# Side-chain chemistry at a nanobody interface with a cyanobacterial nucleotidyl transferase domain

A surface that mixes charged and oily groups poses a double problem: a binder must cover the hydrophobic parts while giving each charge it buries a partner to replace water. The site considered here, on a polymerase nucleotidyl transferase domain-containing protein from Synechococcales, is such a surface, with exposed phenylalanines among aspartates and arginines. All structures and binding effects described below are computer predictions, not measurements.

Target sequence: MTSIPPPLVTREALRAFTQRLVEHLAPQKVILFGSQARGRARWDSDADILVVMPFEGSSFEQRLTMLQVGASSFPVDLLLCRPEAAAQRYDWGDPFIREALDHGEVLHG

Starting nanobody (VHH): QVQLQESGGGLVQAGGSLRLSCAVSGIIVSRVWIYWYRQAPGKQRELVAIIRSSGVTWYADSAKGRFTISRDNTKNTVYLQMDNLKPEDTAVYYCNAIHEPDSYWGQGTQVTVSS

Structure prediction before any mutation:
Amino acid sequence: MTSIPPPLVTREALRAFTQRLVEHLAPQKVILFGSQARGRARWDSDADILVVMPFEGSSFEQRLTMLQVGASSFPVDLLLCRPEAAAQRYDWGDPFIREALDHGEVLHG
Amino acid sequence: QVQLQESGGGLVQAGGSLRLSCAVSGIIVSRVWIYWYRQAPGKQRELVAIIRSSGVTWYADSAKGRFTISRDNTKNTVYLQMDNLKPEDTAVYYCNAIHEPDSYWGQGTQVTVSS
């Protein structure tokens, strides 16, 4: 029988990733959602993370900066929103933002 | 400049199928999230489906099992395959890309499902 490798995403790794973001970028919120937060992750599942913070310029470039700063050893799917955009998308019914804000595991904020 | 252009709408009988396209220029479609909305006359705009940059999809309850969102990175285009169409699906369909602080919309494409 084939053994299952240990999970790539652990709470210790998530805390280290989050701490690096906090130290360098001062995000307002960092929230785990998706399968990792629901307890349904497989060993190789991505970490779905909502980051709420003000930033200038494009969200694409800011997301790249955050991935570099966080230096994760695990796969991350970042949802980056400005605070006002997060509130607006929540009111508008974005299912991922609502899942994160209503049911996510708060890592920071 | 970022532009989105929908196509593929038309008149179809109930039970039929249509494939909508959202051609994107000015941004790389796999680096953003793409949303499909629809709006029937006199009604509020309704979210139908999402494809995340990762390829993860989401569907509204009204679309689950009948609609499929997909992406072709070589054509920088997102599709909405709509099967088993119902008169209730009649609406103008819009694609939307969020590239904060900006939101980009196409002009819409009309879908009409006759009974």
């Amino acid at each position: 029988m084939t053994s299952i490798p240990p999970p790539l995403v652990t709470r210790e790794a998530l805390r280290a990733f989050t701490q690096r973001l906090v130290e360098h970028l001062a995000p307002q919120k960092v929230i785990l959602f998706g399968s990792q937060a629901r307890g349904r992750a497989r060993w190789d599942s991505d970490a779905d993370i909502l980051v709420v913070m003000p930033f200038e310029g494009s969200s694409f470039e800011q997301r790249l900066t955050m991935l570099q700063v966080g230096a994760s050893s695990f796969p991350v799917d970042l949802l980056l929103c400005r605070p006002e955009a997060a509130a607006q998308r929540y009111d508008w019914g974005d299912p991922f933002i609502r899942e994160a804000l209503d049911h996510g595991e708060v890592l920071h904020g | 400049q970022v532009q989105l252009q929908e196509s593929g709408g038309g008149l179809v009988q109930a039970g039929g199928s249509l494939r909508l396209s959202c051609a994107v220029s000015g941004i790389i479609v796999s680096r953003v999230w793409i949303y499909w909305y629809r709006q029937a006359p006199g009604k509020q705009r309704e979210l139908v489906a999402i494809i995340r940059s990762s390829g993860v999809t989401w569907y509204a309850d009204s679309a689950k099992g009948r609609f499929t969102i997909s992406r072709d990175n070589t054509k920088n285009t997102v599709y909405l395959q709509m099967d088993n169409l119902k008169p209730e699906d009649t609406a103008v369909y819009y694609c939307n890309a969020i590239h904060e602080p900006d939101s980009y919309w196409g002009q819409g494409t009309q879908v009409t499902v006759s009974s």

Residues are numbered sequentially along each chain, not by an antibody scheme. Every edit is to the binder, and each mutant is made from and compared with the parent, the best design up to that point.

In the starting model, CDR1 reaches target F60, L79, R89, D94 and F96. CDR2 meets target P95, F96, D48 and D77, while CDR3 lies against target S58, R82 and R89. Two framework aromatics rest on target W92.

## The CDR loops and the target faces they meet

R31N, in CDR1, is predicted to leave binding essentially unchanged, so the parent stays. The asparagine lies against target F60 as the arginine did, suggesting that this contact needs neither length nor positive charge. Elsewhere, binder Y37 loses target W92 and binder H99 loses target S58, at no evident net cost.

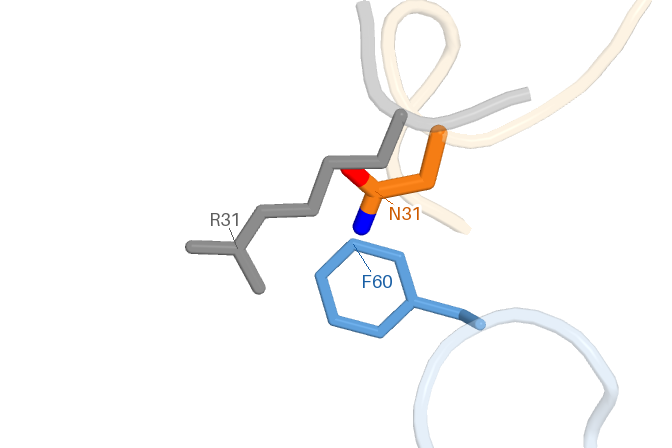
R31N beside target F60, with the old side chain in gray, the new one in orange and target residues in blue. Here and below, any dashes link polar atoms that lie close in one sampled model; some don't hold up in repeat predictions, and the text doesn't count them.

I50F/E100F is predicted to diminish binding and is set aside. In the parent, CDR2 residue I50 sits on target P95 and F96, while CDR3 residue E100 forms a salt bridge with target R82 and a hydrogen bond to its backbone. Phenylalanine may crowd the first site and cannot supply the polar bonds of the second. The mutant cannot be placed reliably, however, and the two effects are not separable.

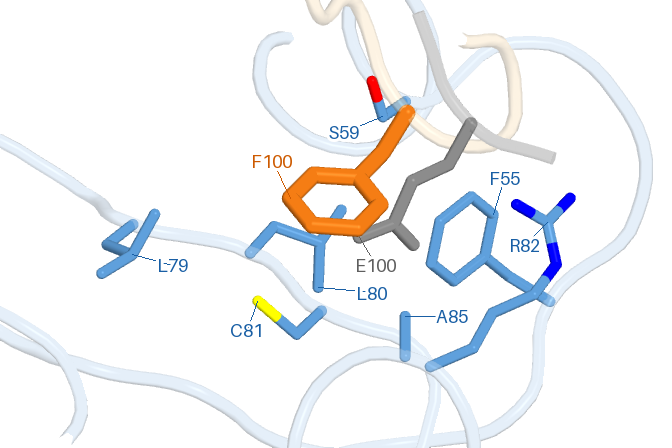
E100F, superposed on the parent's pose, among target F55, S59, L79, L80, C81, R82 and A85.

The CDR3 edit H99E is predicted to boost binding greatly, and this mutant becomes the parent. Its own contacts do not explain the gain: histidine rests on target S58, whereas glutamate only grazes target S58, S59 and F60. The neighbouring binder E100, though, now also hydrogen-bonds to target S59, touches target C81 and A85, and adds a salt bridge to target R89. The edit may work by letting the loop settle more favorably.

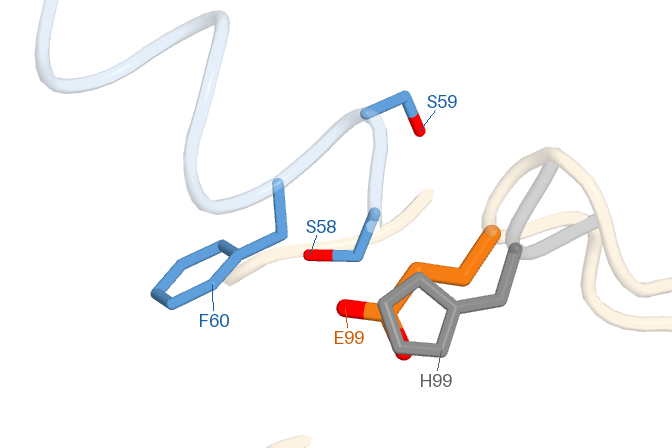
H99E next to target S58, S59 and F60.

With S54V in CDR2, binding is predicted to diminish sharply, and the edit is dropped. The serine hydroxyl hydrogen-bonds to target D77. Valine is only a little larger but has no side-chain donor, so it would leave a carboxylate facing methyl groups. This is a plausible cause, although the mutant yields no dependable model.

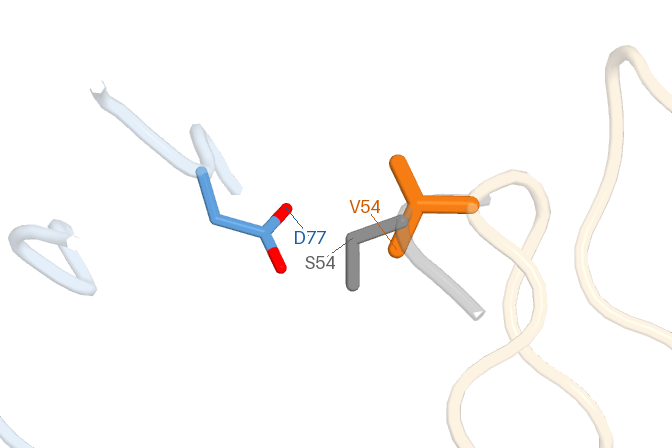
S54V beside target D77.

S54G/E100K is also predicted to diminish binding severely and is not kept. Glycine removes the hydroxyl that serves target D77, and lysine puts a positive charge where glutamate pairs with target R82 and R89. Either could be damaging, and the mutant's position on the target is too uncertain to say more.

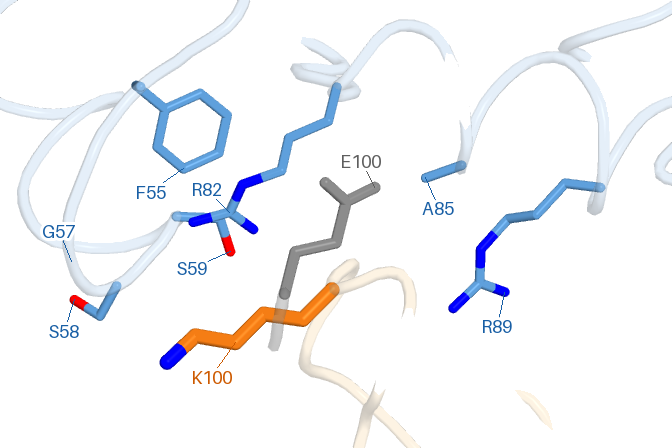
E100K near target F55, G57, S58, S59, R82, A85 and R89.

D102Y makes no appreciable difference to predicted binding, and the parent is retained. Neither aspartate nor tyrosine at this CDR3 position holds a lasting contact with the target, which probably explains why such different side chains are interchangeable.

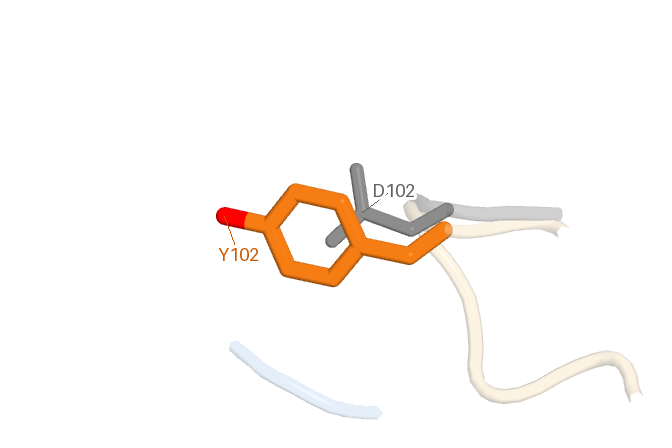
D102Y, with no target residue close enough to be drawn.

## CDR1 and CDR2 around target R89 and F96

W33I, in CDR1, is predicted to boost binding and joins H99E in the parent. Tryptophan lies on target L79 and F96, while the smaller isoleucine merely brushes target L79 and R89. Since direct contact decreases, the contacts do not account for the benefit. One possibility is that the bulky indole hinders the fit of the surrounding loops.

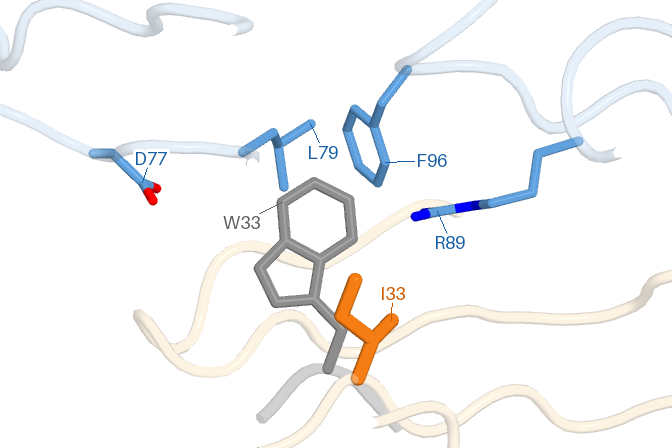
W33I among target D77, L79, R89 and F96.

A steep fall in binding is predicted for Y35N/E100I, which is discarded. CDR1 residue Y35 hydrogen-bonds to target R89 and D94, a span that asparagine is probably too short to cover. Isoleucine at 100 cannot form salt bridges with target R82 and R89. Both binder partners of target R89 are thus replaced at once, and no trustworthy pose emerges to show which loss matters more.

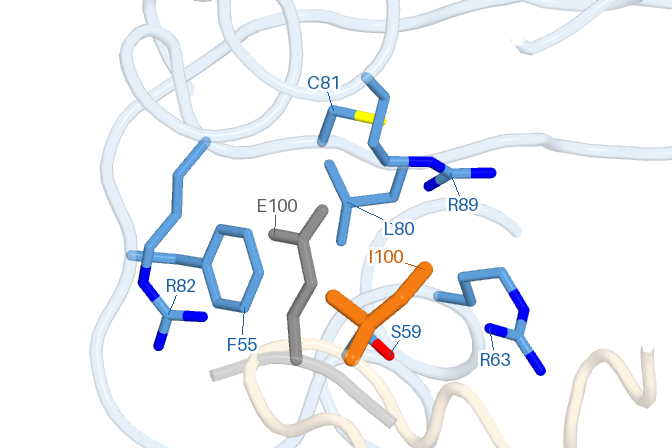
E100I, superposed on the parent's pose, near target F55, S59, R63, L80, C81, R82 and R89.

T57L/S103N is predicted to boost binding, and both edits are carried forward. In CDR2, leucine skims target F96 just as threonine did. In CDR3, asparagine makes a faint contact with target W92, where serine had no steady partner. The backbone of binder E100 also regains a hydrogen bond to target S59 that is missing from the W33I model. The gain may be indirect, and neither edit can be credited alone.

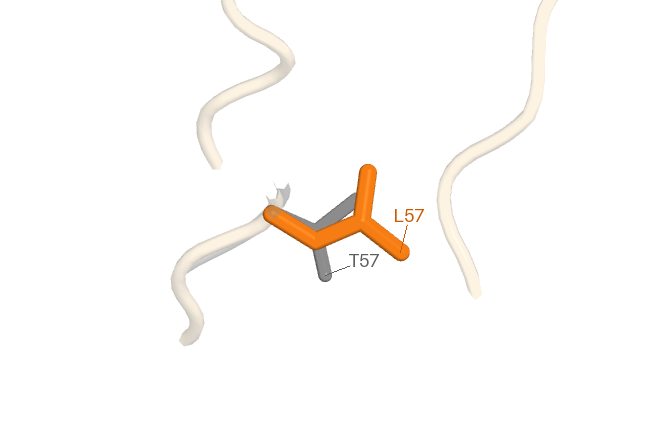
T57L, with no target residue near enough to appear.

R52F, in CDR2, is predicted to diminish binding drastically and is rejected. The arginine does two jobs, forming salt bridges with target D48 and D77 while lying against target F96. Phenylalanine could in principle keep the hydrophobic contact, but offers the aspartates nothing. The mutant has no reliable pose, so the importance of the charge remains an inference.

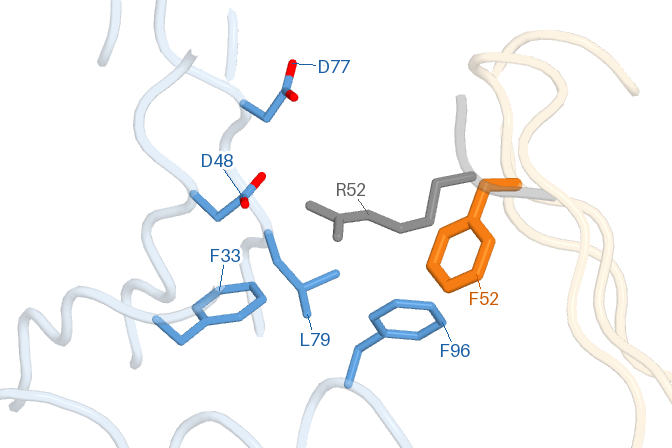
R52F among target F33, D48, D77, L79 and F96.

Binding is predicted to diminish greatly with Y35K, and the tyrosine stays. Its hydroxyl can both donate and accept hydrogen bonds, which suits a position between target R89 and D94, and it also rests against that aspartate. Lysine forms a salt bridge with target D94 but brings its positive charge close to target R89, and binder E100 loses a backbone hydrogen bond to target S59. The new ion pair apparently cannot offset the repulsion and the lost contacts.

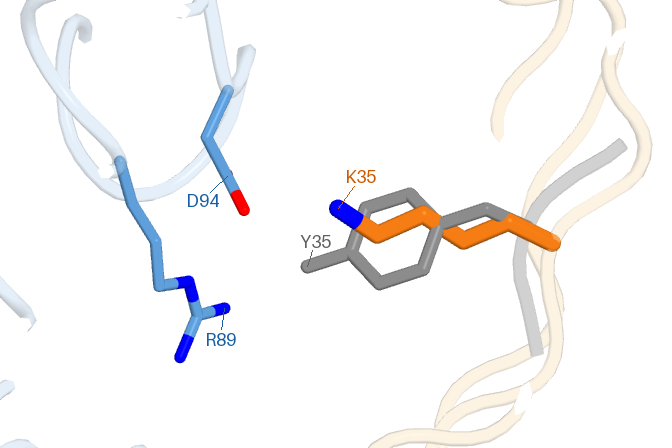
Y35K with target R89 and D94.

R31N/I33D is predicted to bind about as well as the parent and is not adopted. N31 preserves the arginine's contact with target F60 and the backbone hydrogen bond to target R63 seen in this parent. D33, like isoleucine, hardly reaches target L79 and R89. Binder E100 gains contact with target R82, while binder Y35 no longer rests on target D94. Tolerance of aspartate suggests that the earlier benefit at 33 owes more to removing tryptophan than to isoleucine's hydrophobicity.

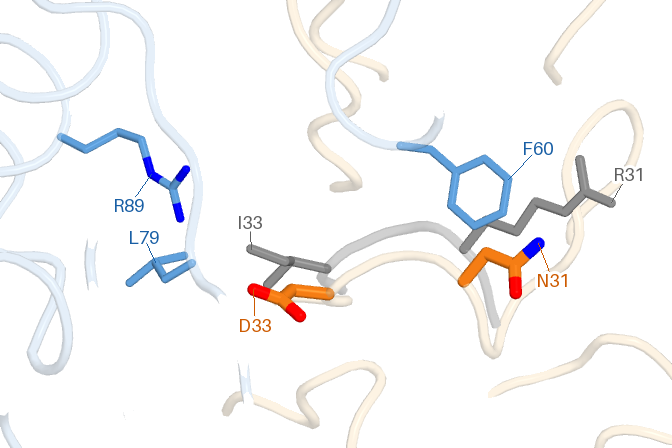
R31N/I33D with target F60, L79 and R89.

R31N alone, on the current parent, again has no clear effect on predicted binding and is left out. The contact with target F60 persists, as does the bond to target R63, which uses the binder's backbone and so needs no particular side chain. Binder E99 picks up a contact with target F60 without evident benefit.

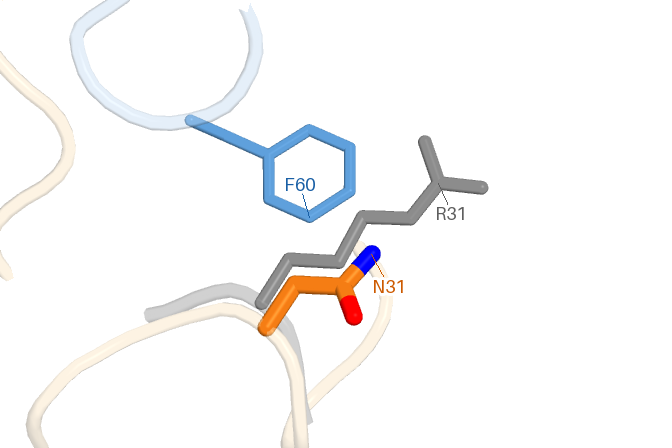
R31N against target F60.

## CDR2 at the aspartates and CDR3 at the arginines

S54R/E99G is predicted to diminish binding substantially, so the parent stands. Arginine trades the serine's hydrogen bond to target D77 for packing against target D46 and D77 and a salt bridge to the former. Glycine gives up the glutamate's contact with target S58 and bonds to target S59 through its backbone.

The whole pose shifts. Binder W105 meets target W92, but binder V56 leaves target F96, and E100 loses both target C81 and its bond to the backbone of target R82. Either edit could drive the movement, and the added salt bridge does not appear to make up for it.

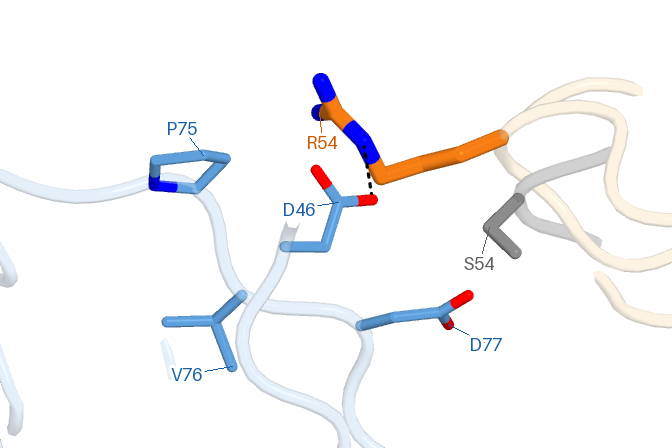
S54R near target D46, P75, V76 and D77.

For S54G/L57I, the prediction is diminished binding, and neither edit is retained. Glycine scarcely touches target D77, where serine made a hydrogen bond, and isoleucine loses the leucine's marginal contact with target F96. The missing hydroxyl is the likelier cause, given the result for S54V, but the edit at 57 may contribute.

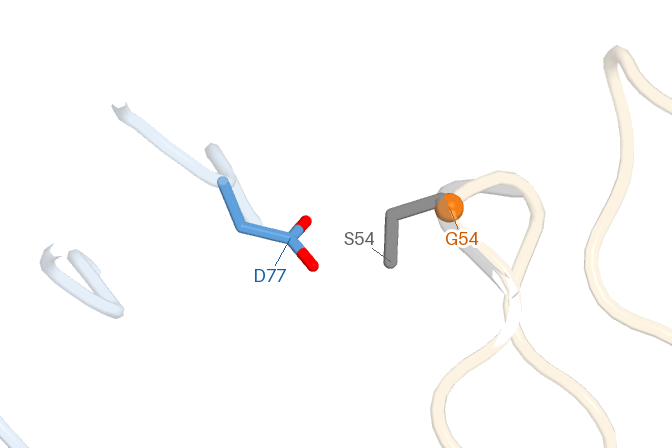
S54G beside target D77.

Repeated on this parent, D102Y leaves predicted binding much as it was and is again passed over. Binder E99 gains a contact with target F60, but position 102 still has no stable partner on the target with either side chain.

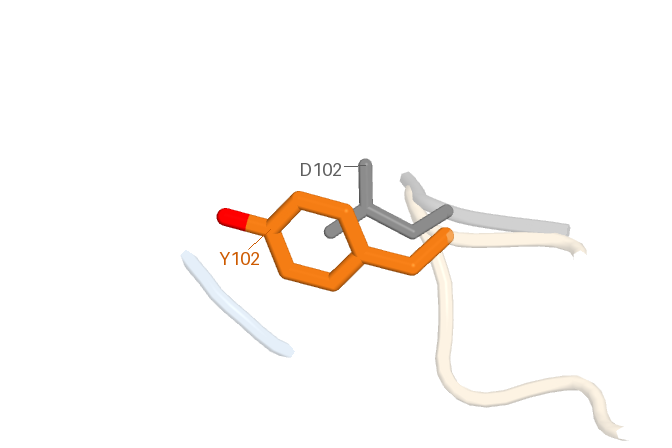
D102Y, with no target residue within drawing distance.

E100R/P101E is predicted to diminish binding heavily and is not taken up. Arginine at 100 touches only target S58, giving up the salt bridges to target R82 and R89, the hydrogen bonds to target S59 and R82, and the contacts with target C81 and A85. Glutamate at 101 keeps the proline's contact with target R82 and adds a salt bridge to it, but sits near the like charge of target E84. Moving the acid one position along does not seem to replace the original network, although the loss of proline's rigidity may also matter.

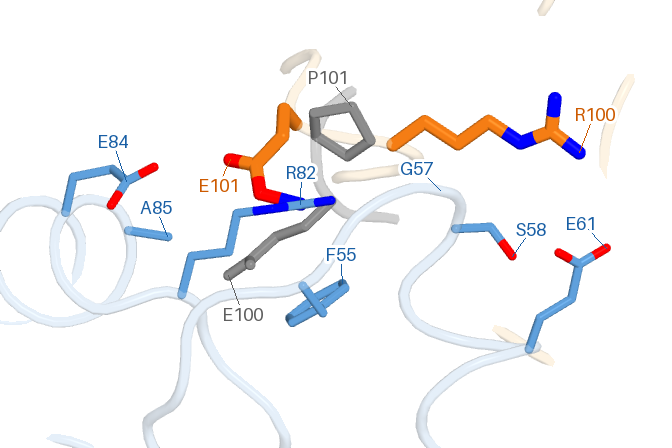
E100R/P101E near target F55, G57, S58, E61, R82, E84 and A85.

## The interface as a whole

The best design is W33I/T57L/H99E/S103N. It is predicted to bind far better than the starting nanobody, although its modelled interface carries only moderate confidence.

Final sequence: QVQLQESGGGLVQAGGSLRLSCAVSGIIVSRVIIYWYRQAPGKQRELVAIIRSSGVLWYADSAKGRFTISRDNTKNTVYLQMDNLKPEDTAVYYCNAIEEPDNYWGQGTQVTVSS

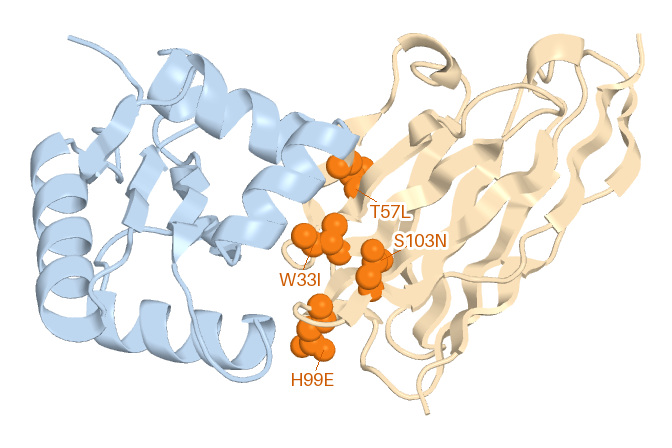
The final complex, with the target in pale blue, the binder in pale orange and the side chains that differ from the start as orange spheres.

The predictions favor a binder that matches each charged region of this target precisely. Target D48 and D77 call for arginine at binder position 52, supported by a small hydroxyl side chain at 54. Target R89 and D94 are well served by tyrosine at 35, which can bond to both. Target R82 and R89 appear to want glutamate at 100, though that position is only ever changed alongside another. Binder L47, I50, V56 and W58 provide hydrophobic cover for target P95 and F96, and binder P101 rests on target R82.

Around this core, the models prefer glutamate to histidine at 99, a side chain smaller than tryptophan at 33, and L57 together with N103. Positions 31 and 102 tolerate the alternatives tried. The changes to avoid are removing the charge at 52, losing the hydroxyl at 54, replacing the acid at 100, and placing a positive charge at 35 beside target R89.